# Substitutions in a minibinder against a 4Fe-4S Wbl-type domain-containing protein

The target was a 4Fe-4S Wbl-type domain-containing protein.

Target sequence: MPKHEWKDDALCLDYDTNLFFEKYEDDELLRPAIDKLCSMCPVSKMCFAVGVSQKEWGVWGGVYLEAGQLSKEFSKHKSKSDWANTWQRLTTEQ

Starting binder sequence: SKLKFENILKKAKKIFRKNQMMLYKAGSKKAEKVYEKMKELLIKAMNGKISEEELEKLLEIIVREIEEVKEELKNQ

Predicted complex (target, then binder):
Amino acid sequence: MPKHEWKDDALCLDYDTNLFFEKYEDDELLRPAIDKLCSMCPVSKMCFAVGVSQKEWGVWGGVYLEAGQLSKEFSKHKSKSDWANTWQRLTTEQ
Amino acid sequence: SKLKFENILKKAKKIFRKNQMMLYKAGSKKAEKVYEKMKELLIKAMNGKISEEELEKLLEIIVREIEEVKEELKNQ
């Protein structure tokens, strides 16, 4: 089980949780701002890893997941370079 | 049918999306169980591991349980 104390350092805790779930899905204009917030989050790598391993939905580490997998539907705003940077950042050694 | 199955699955995904935050944050044992039941249902359906009839029946049960969690939160 991953350590839970690192979640206390997540930047998203200061924001409405719905921004990482329903509002992210429904308001395309919010997505880049949420992605930027998560890209600055000190625990974004662990967050993404947990979201994948626990097969979650919602934004985890700046990536919208469906059953722990990348959502094409809710990721259309990201360019190829956005994905290259995101993937490299999230998959580097912990 | 394939079309009916996909429509039910789309409905299930929408229901989960609308209630995900509430279930995730509710903190009760019942809310946690409903959250996990919904995830399992969606995963099985997306992987073709459940029939159309089972998907529809289980979704109806979970929707009822979601409403029960909502009612419990109103009383807190």

All structures and outcomes described here were predicted by computation, and none was checked by experiment.

## 1. K39Y+M46F

The first mutant put aromatic rings in place of K39 and M46, both in helix 2 of the binder. The starting design had no reliable placement on the target, so neither residue had contacts to assign. Predicted binding was reduced. The mutant could not be placed confidently either, which left no structural explanation, and the start remained the working design.

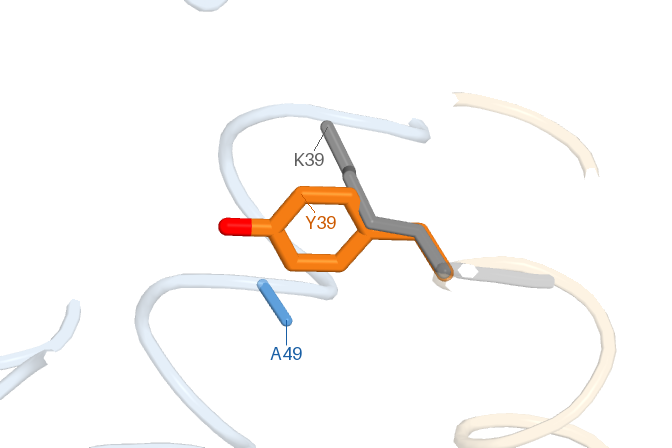
K39Y near target A49, with the old binder overlaid on the new pose, the old side chain in gray, the new one in orange and the target in blue. These views use one predicted model apiece and draw its polar contacts as dashes; the discussion ignores those that don't recur across predictions.

## 2. Y35R

Binder Y35, also in helix 2 and without a known partner, became a positively charged arginine. Predicted binding was essentially unchanged. The position of the binder stayed uncertain, and the substitution was set aside.

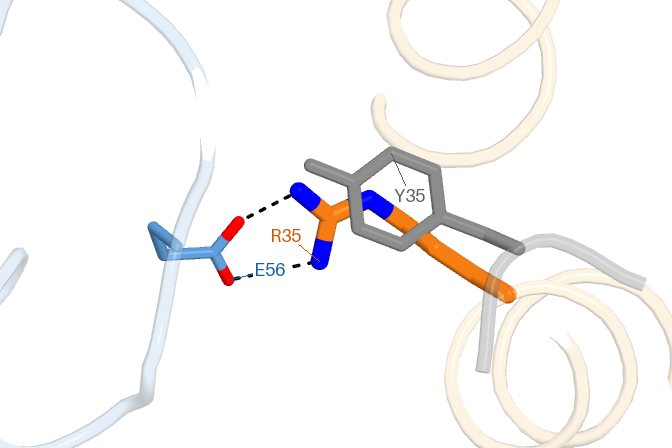
Y35R shown with target E56.

## 3. Y24M+Y35R

Y35R was paired with a methionine in place of Y24, in binder helix 1. Neither tyrosine had defined contacts. Predicted binding improved, and this mutant became the working design.

A credible complex now appeared, with binder M24 resting against target F21 and binder R35 forming a salt bridge to target E56. Since Y35R alone had made no difference, Y24M was the deciding addition, at least with arginine present. A flexible, nonpolar methionine may fit against the phenylalanine ring more easily than a rigid tyrosine.

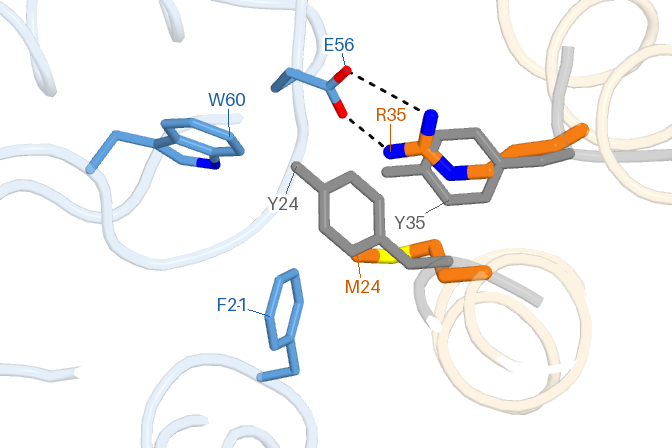
Y24M+Y35R with target F21, E56 and W60.

## 4. R35Y+E54T

Binder R35, the partner of target E56, went back to tyrosine, while E54 in binder helix 3, which had no consistent target contact, became threonine. Computed binding went down, and both substitutions were dropped. The complex was no longer well defined. Loss of the salt bridge was the likelier cause, although E54T was not tested separately.

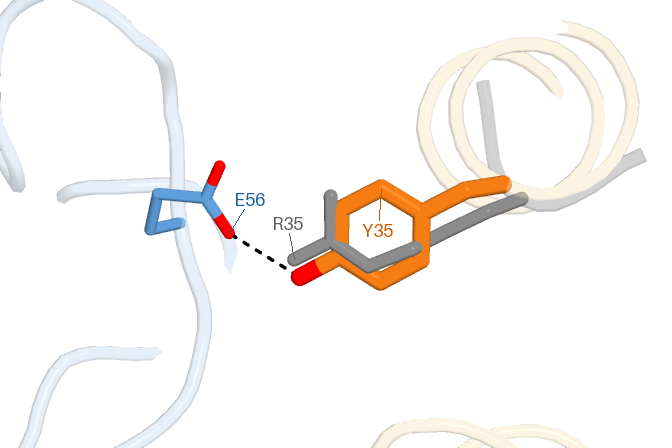
R35Y beside target E56.

## 5. R17H

R17, in binder helix 1, lay against target E25, W57 and F74 and formed a salt bridge with E25. Replacing it with histidine weakened the modelled interaction and left the binder without a dependable pose. Histidine is shorter and mostly uncharged at neutral pH, so it probably could not both reach the aromatic rings and pair with the glutamate. R17 was kept.

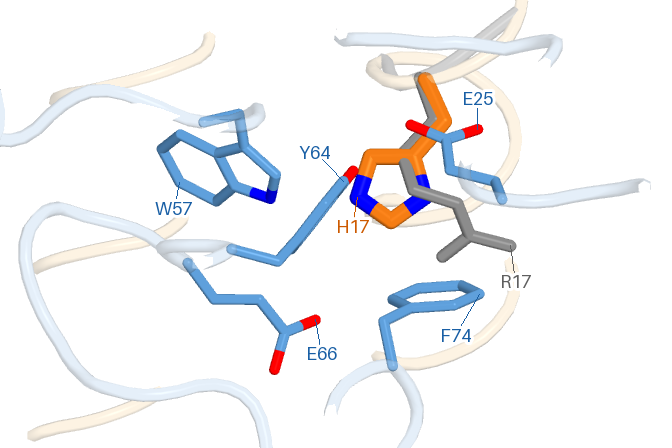
R17H overlaid on the earlier pose, among target E25, W57, Y64, E66 and F74.

## 6. K33E+L55F

This mutant reversed the charge of K33 in binder helix 2 and enlarged L55 in helix 3 to phenylalanine. Neither residue made lasting contact with the target. Predicted binding was stronger, and both substitutions entered the working design.

The new side chains also stayed out of the interface, so contacts did not explain the gain. An effect on the binder's own fold was possible, but neither substitution could be credited individually.

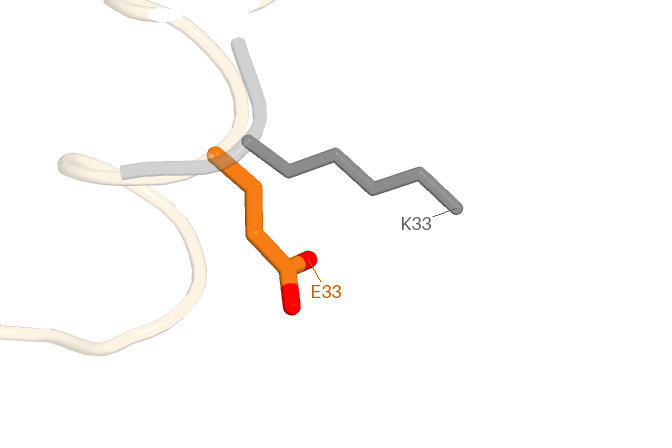
K33E, with no target residue near enough to be drawn.

## 7. K39T

Binder K39 made a hydrogen bond to the backbone of target Q54, formed a salt bridge with target E56 and leaned on target W57. It was changed to threonine. Computed binding fell sharply, and no trustworthy arrangement of the two proteins remained.

Lysine offers a long hydrocarbon stem for packing and a charged tip for polar partners. Short, neutral threonine presumably could supply neither, and the working design retained K39.

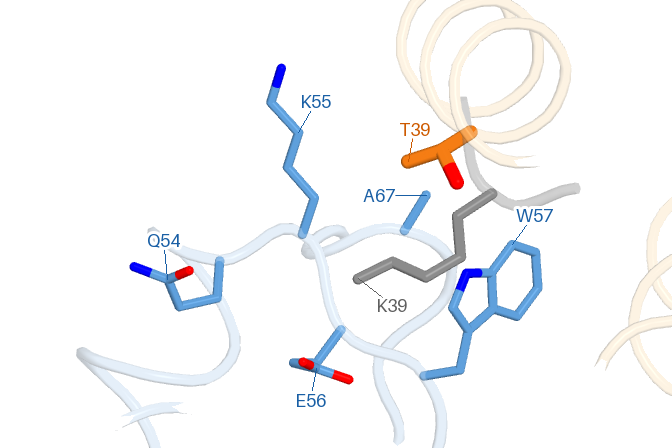
K39T with target Q54, K55, E56, W57 and A67.

## 8. K18P+Q20E

Both substitutions fell in binder helix 1. K18 touched target E22 and formed salt bridges with E22 and D26, while binder Q20 sat against target F21. The pair was predicted to weaken binding greatly and was discarded.

The mutant had no settled pose. Proline removed a positive charge facing two acidic residues and may have distorted the helix, while glutamate put a negative charge beside a nonpolar ring. Either could have been responsible.

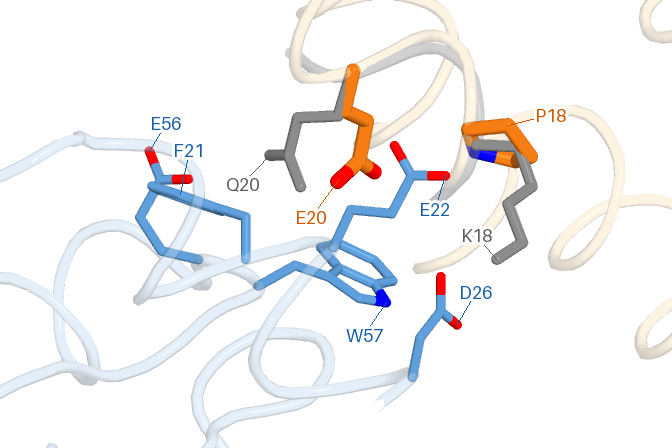
K18P+Q20E overlaid on the earlier pose, with target F21, E22, D26, E56 and W57.

## 9. E53K

E53, in binder helix 3, had no regular partner on the target and was switched to lysine. Computed binding stayed about level. The lysine found no partner either, suggesting that charge mattered little this far from the interface. The working design was left as it was.

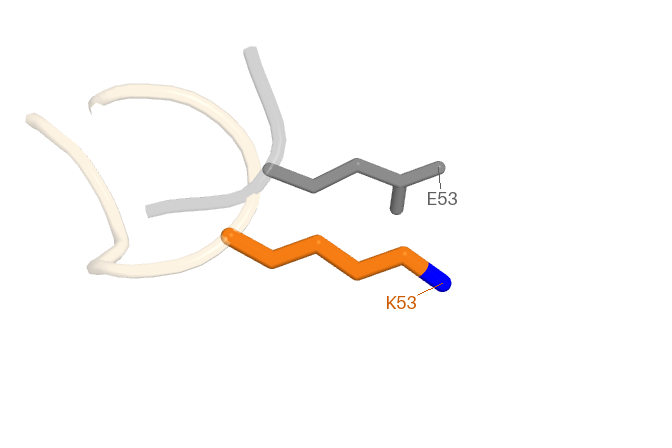
E53K, with no target residue within drawing distance.

## 10. R17Q+Q20W

Binder R17, which contacted target E25, W57 and F74, became glutamine, and binder Q20, next to target F21, became tryptophan. The modelled interaction got much weaker, and neither substitution was kept.

The binder could no longer be located with confidence. Like the earlier histidine, glutamine lacked the charge for a salt bridge to target E25, and the bulky tryptophan may also have crowded target F21. Their separate shares of the loss were unknown.

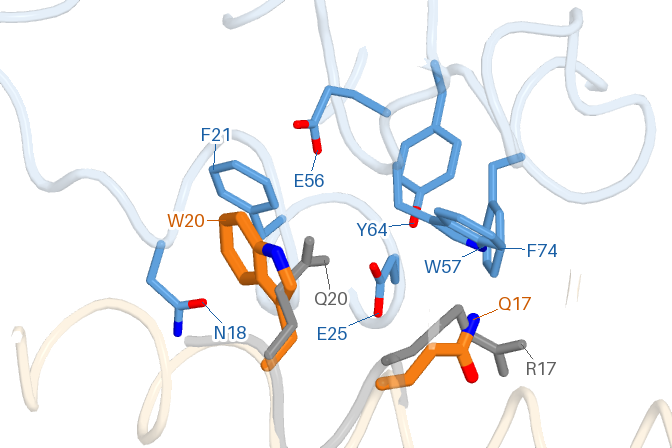
R17Q+Q20W overlaid on the earlier pose, with target N18, F21, E25, E56, W57, Y64 and F74.

## 11. R17K+I43M

Here binder R17, the salt-bridge partner of target E25, became lysine. I43, which packed on target K55 from binder helix 2, became methionine. Predicted binding was reduced, so the working design stood.

This complex remained well defined. Binder K17 still touched target E25 and W57, but it lost F74 and moved its salt bridge to E66. Binder M43 touched target A67 as well as K55. Elsewhere, binder K13 left target E66 for W57, binder K18 lost its salt bridge to target E22, and binder K39 and M46 gained packing on target E56 and W57, respectively.

Positive charge at binder position 17 may have preserved the pose without reproducing arginine's fit, but the longer side chain at 43 could also have caused the decline.

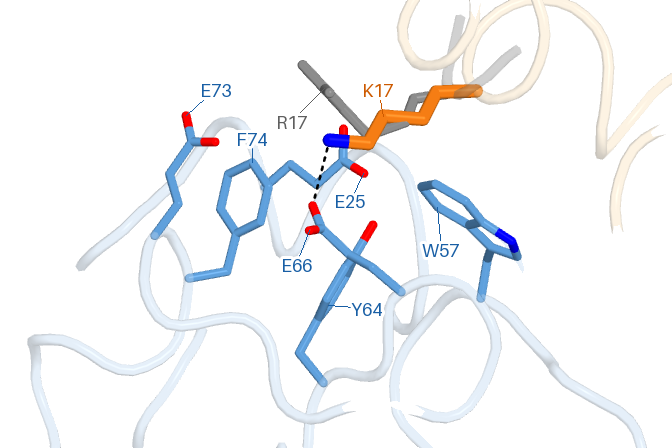
R17K with target E25, W57, Y64, E66, E73 and F74.

## 12. R35K

Binder R35, salt-bridged to target E56, was exchanged for lysine on its own. Computed binding went down despite the conserved charge, and arginine was retained. K35 made no steady contact with the target. Arginine reaches farther and can offer a carboxylate two hydrogen bonds from its flat end group, which probably suited this gap better.

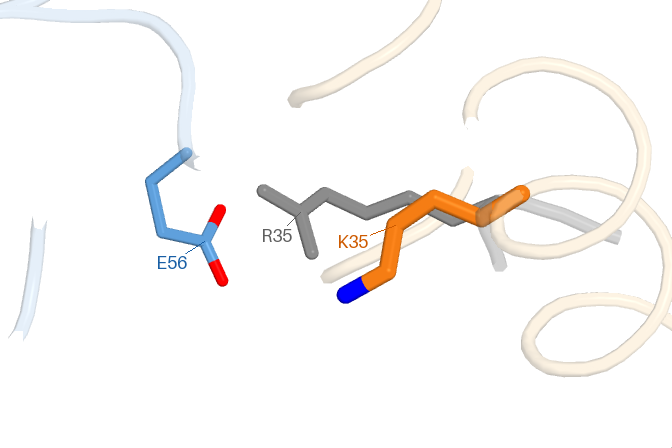
R35K and target E56.

## 13. R35A

The same arginine was next cut back to alanine, removing the side chain that paired with target E56. Predicted binding was far weaker, and the pose became uncertain. With tyrosine, lysine and alanine mutants all falling short, the R35 salt bridge appeared to be an important anchor once M24 was present. It stayed in the working design.

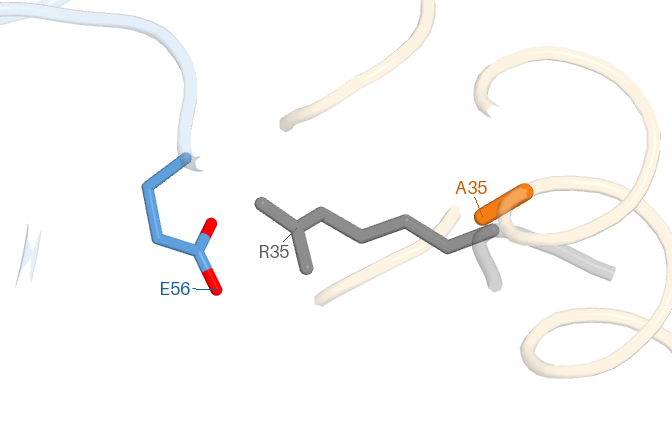
R35A next to target E56.

## 14. M46F

M46, in binder helix 2, nestled against target E66 and A67. Phenylalanine, previously tried there alongside K39Y, was now introduced alone. The substitution was predicted to weaken binding severely and was not adopted. No reliable complex emerged. Both side chains are hydrophobic, so shape was the likely problem: methionine can bend along the target loop, whereas a rigid ring needs more room.

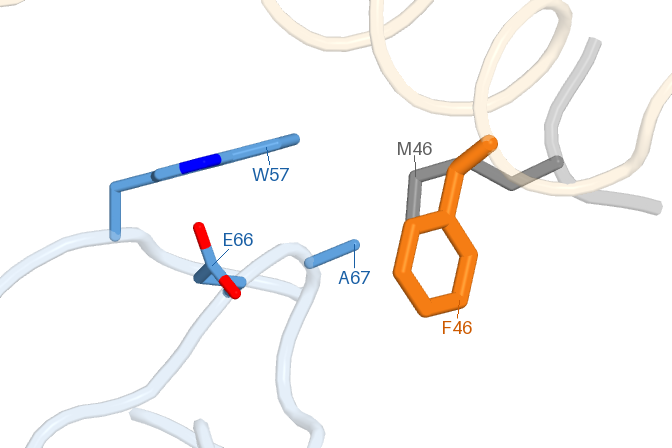
M46F with target W57, E66 and A67.

## 15. F16L+M21S

In binder helix 1, F16 packed against target W57, and M21 covered target T17, N18 and F21. They became leucine and serine, respectively. Computed binding dropped steeply, and the working design kept both original residues.

The mutant lacked a convincing pose. Both substitutions shrank nonpolar side chains that met the target's aromatic rings, so lost hydrophobic packing was a plausible cause, though it could not be assigned to one site.

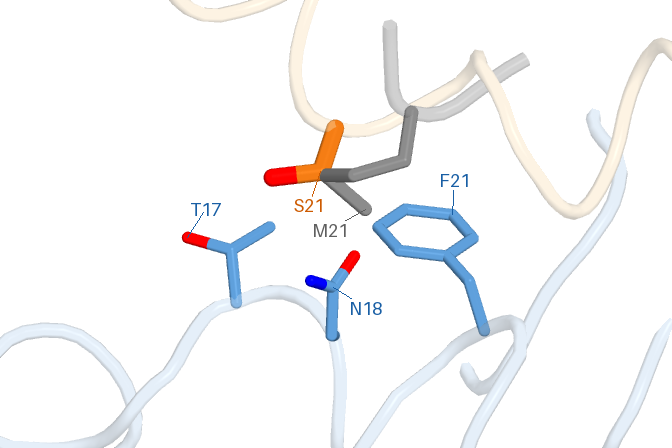
M21S with target T17, N18 and F21.

## 16. I43A

Binder I43, which lay against target K55, was shortened to alanine. Predicted binding improved greatly, and the mutant became the working design.

A43 only grazed target K55 and A67, but other contacts shifted. Binder N47 gained a hydrogen bond to target Q69, binder K39 moved its packing from target W57 to E56, and binder K13 traded packing on target E66 for W57 while keeping its E66 salt bridge. The branched isoleucine may have held helix 2 away from its best fit. That reading also agreed with the decline of the mutant carrying the bulky I43M, although R17K confounded that comparison.

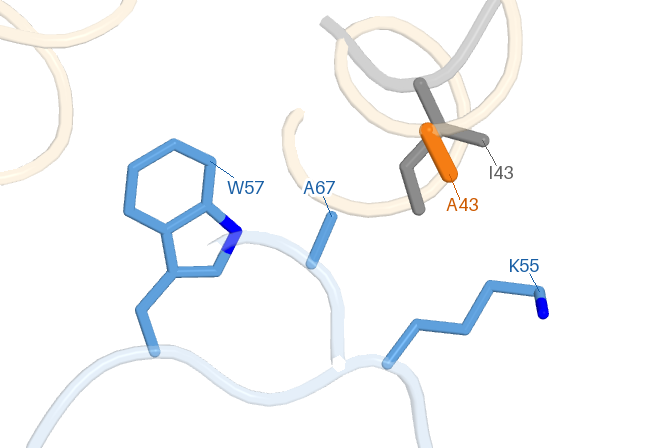
I43A with target K55, W57 and A67.

## What the predictions favor against this target

The best design came from mutant 16 and carried Y24M+K33E+Y35R+I43A+L55F. Its interface was predicted with confidence, and its computed binding was far stronger than that of the start.

Final binder sequence: SKLKFENILKKAKKIFRKNQMMLMKAGSKKAEEVREKMKELLAKAMNGKISEEEFEKLLEIIVREIEEVKEELKNQ

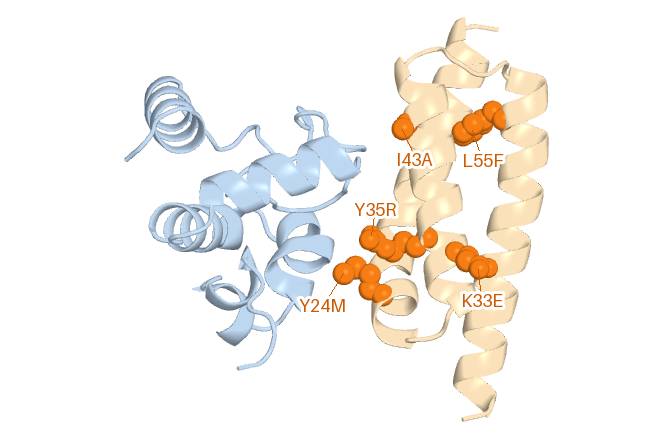
The whole final complex, with the target in pale blue, the binder in pale orange and side chains that differ from the start as orange spheres.

The predictions favored a binder that covered two aromatic residues of the target using helices 1 and 2. Target F21 was met by binder Q20, M21 and M24, with methionine preferred to tyrosine at 24. Target W57 was surrounded by binder F16, L42 and M46 and by the long side chains of K13 and R17.

Around this packing, the models favored long, positive side chains facing the target's acidic residues. Binder K13 paired with target E66, R17 with E25, K18 with D26, and both R35 and K39 with E56. Arginine did best at 17 and 35, and lysine at 39, where it also reached the backbone of target Q54. Binder E36 remained close to the like-charged target E56, but no replacement was tried.

Along the target's loops, the preferred fit had a small alanine at binder position 43, a flexible methionine at 46, and N47 hydrogen-bonded to target Q69. The predictions argued against shortening or neutralizing the basic anchors, adding a ring at 46 or keeping bulk at 43. Less certainly, because the substitutions came in pairs, they also disfavored proline at 18, glutamate or tryptophan at 20, and smaller residues at 16 and 21.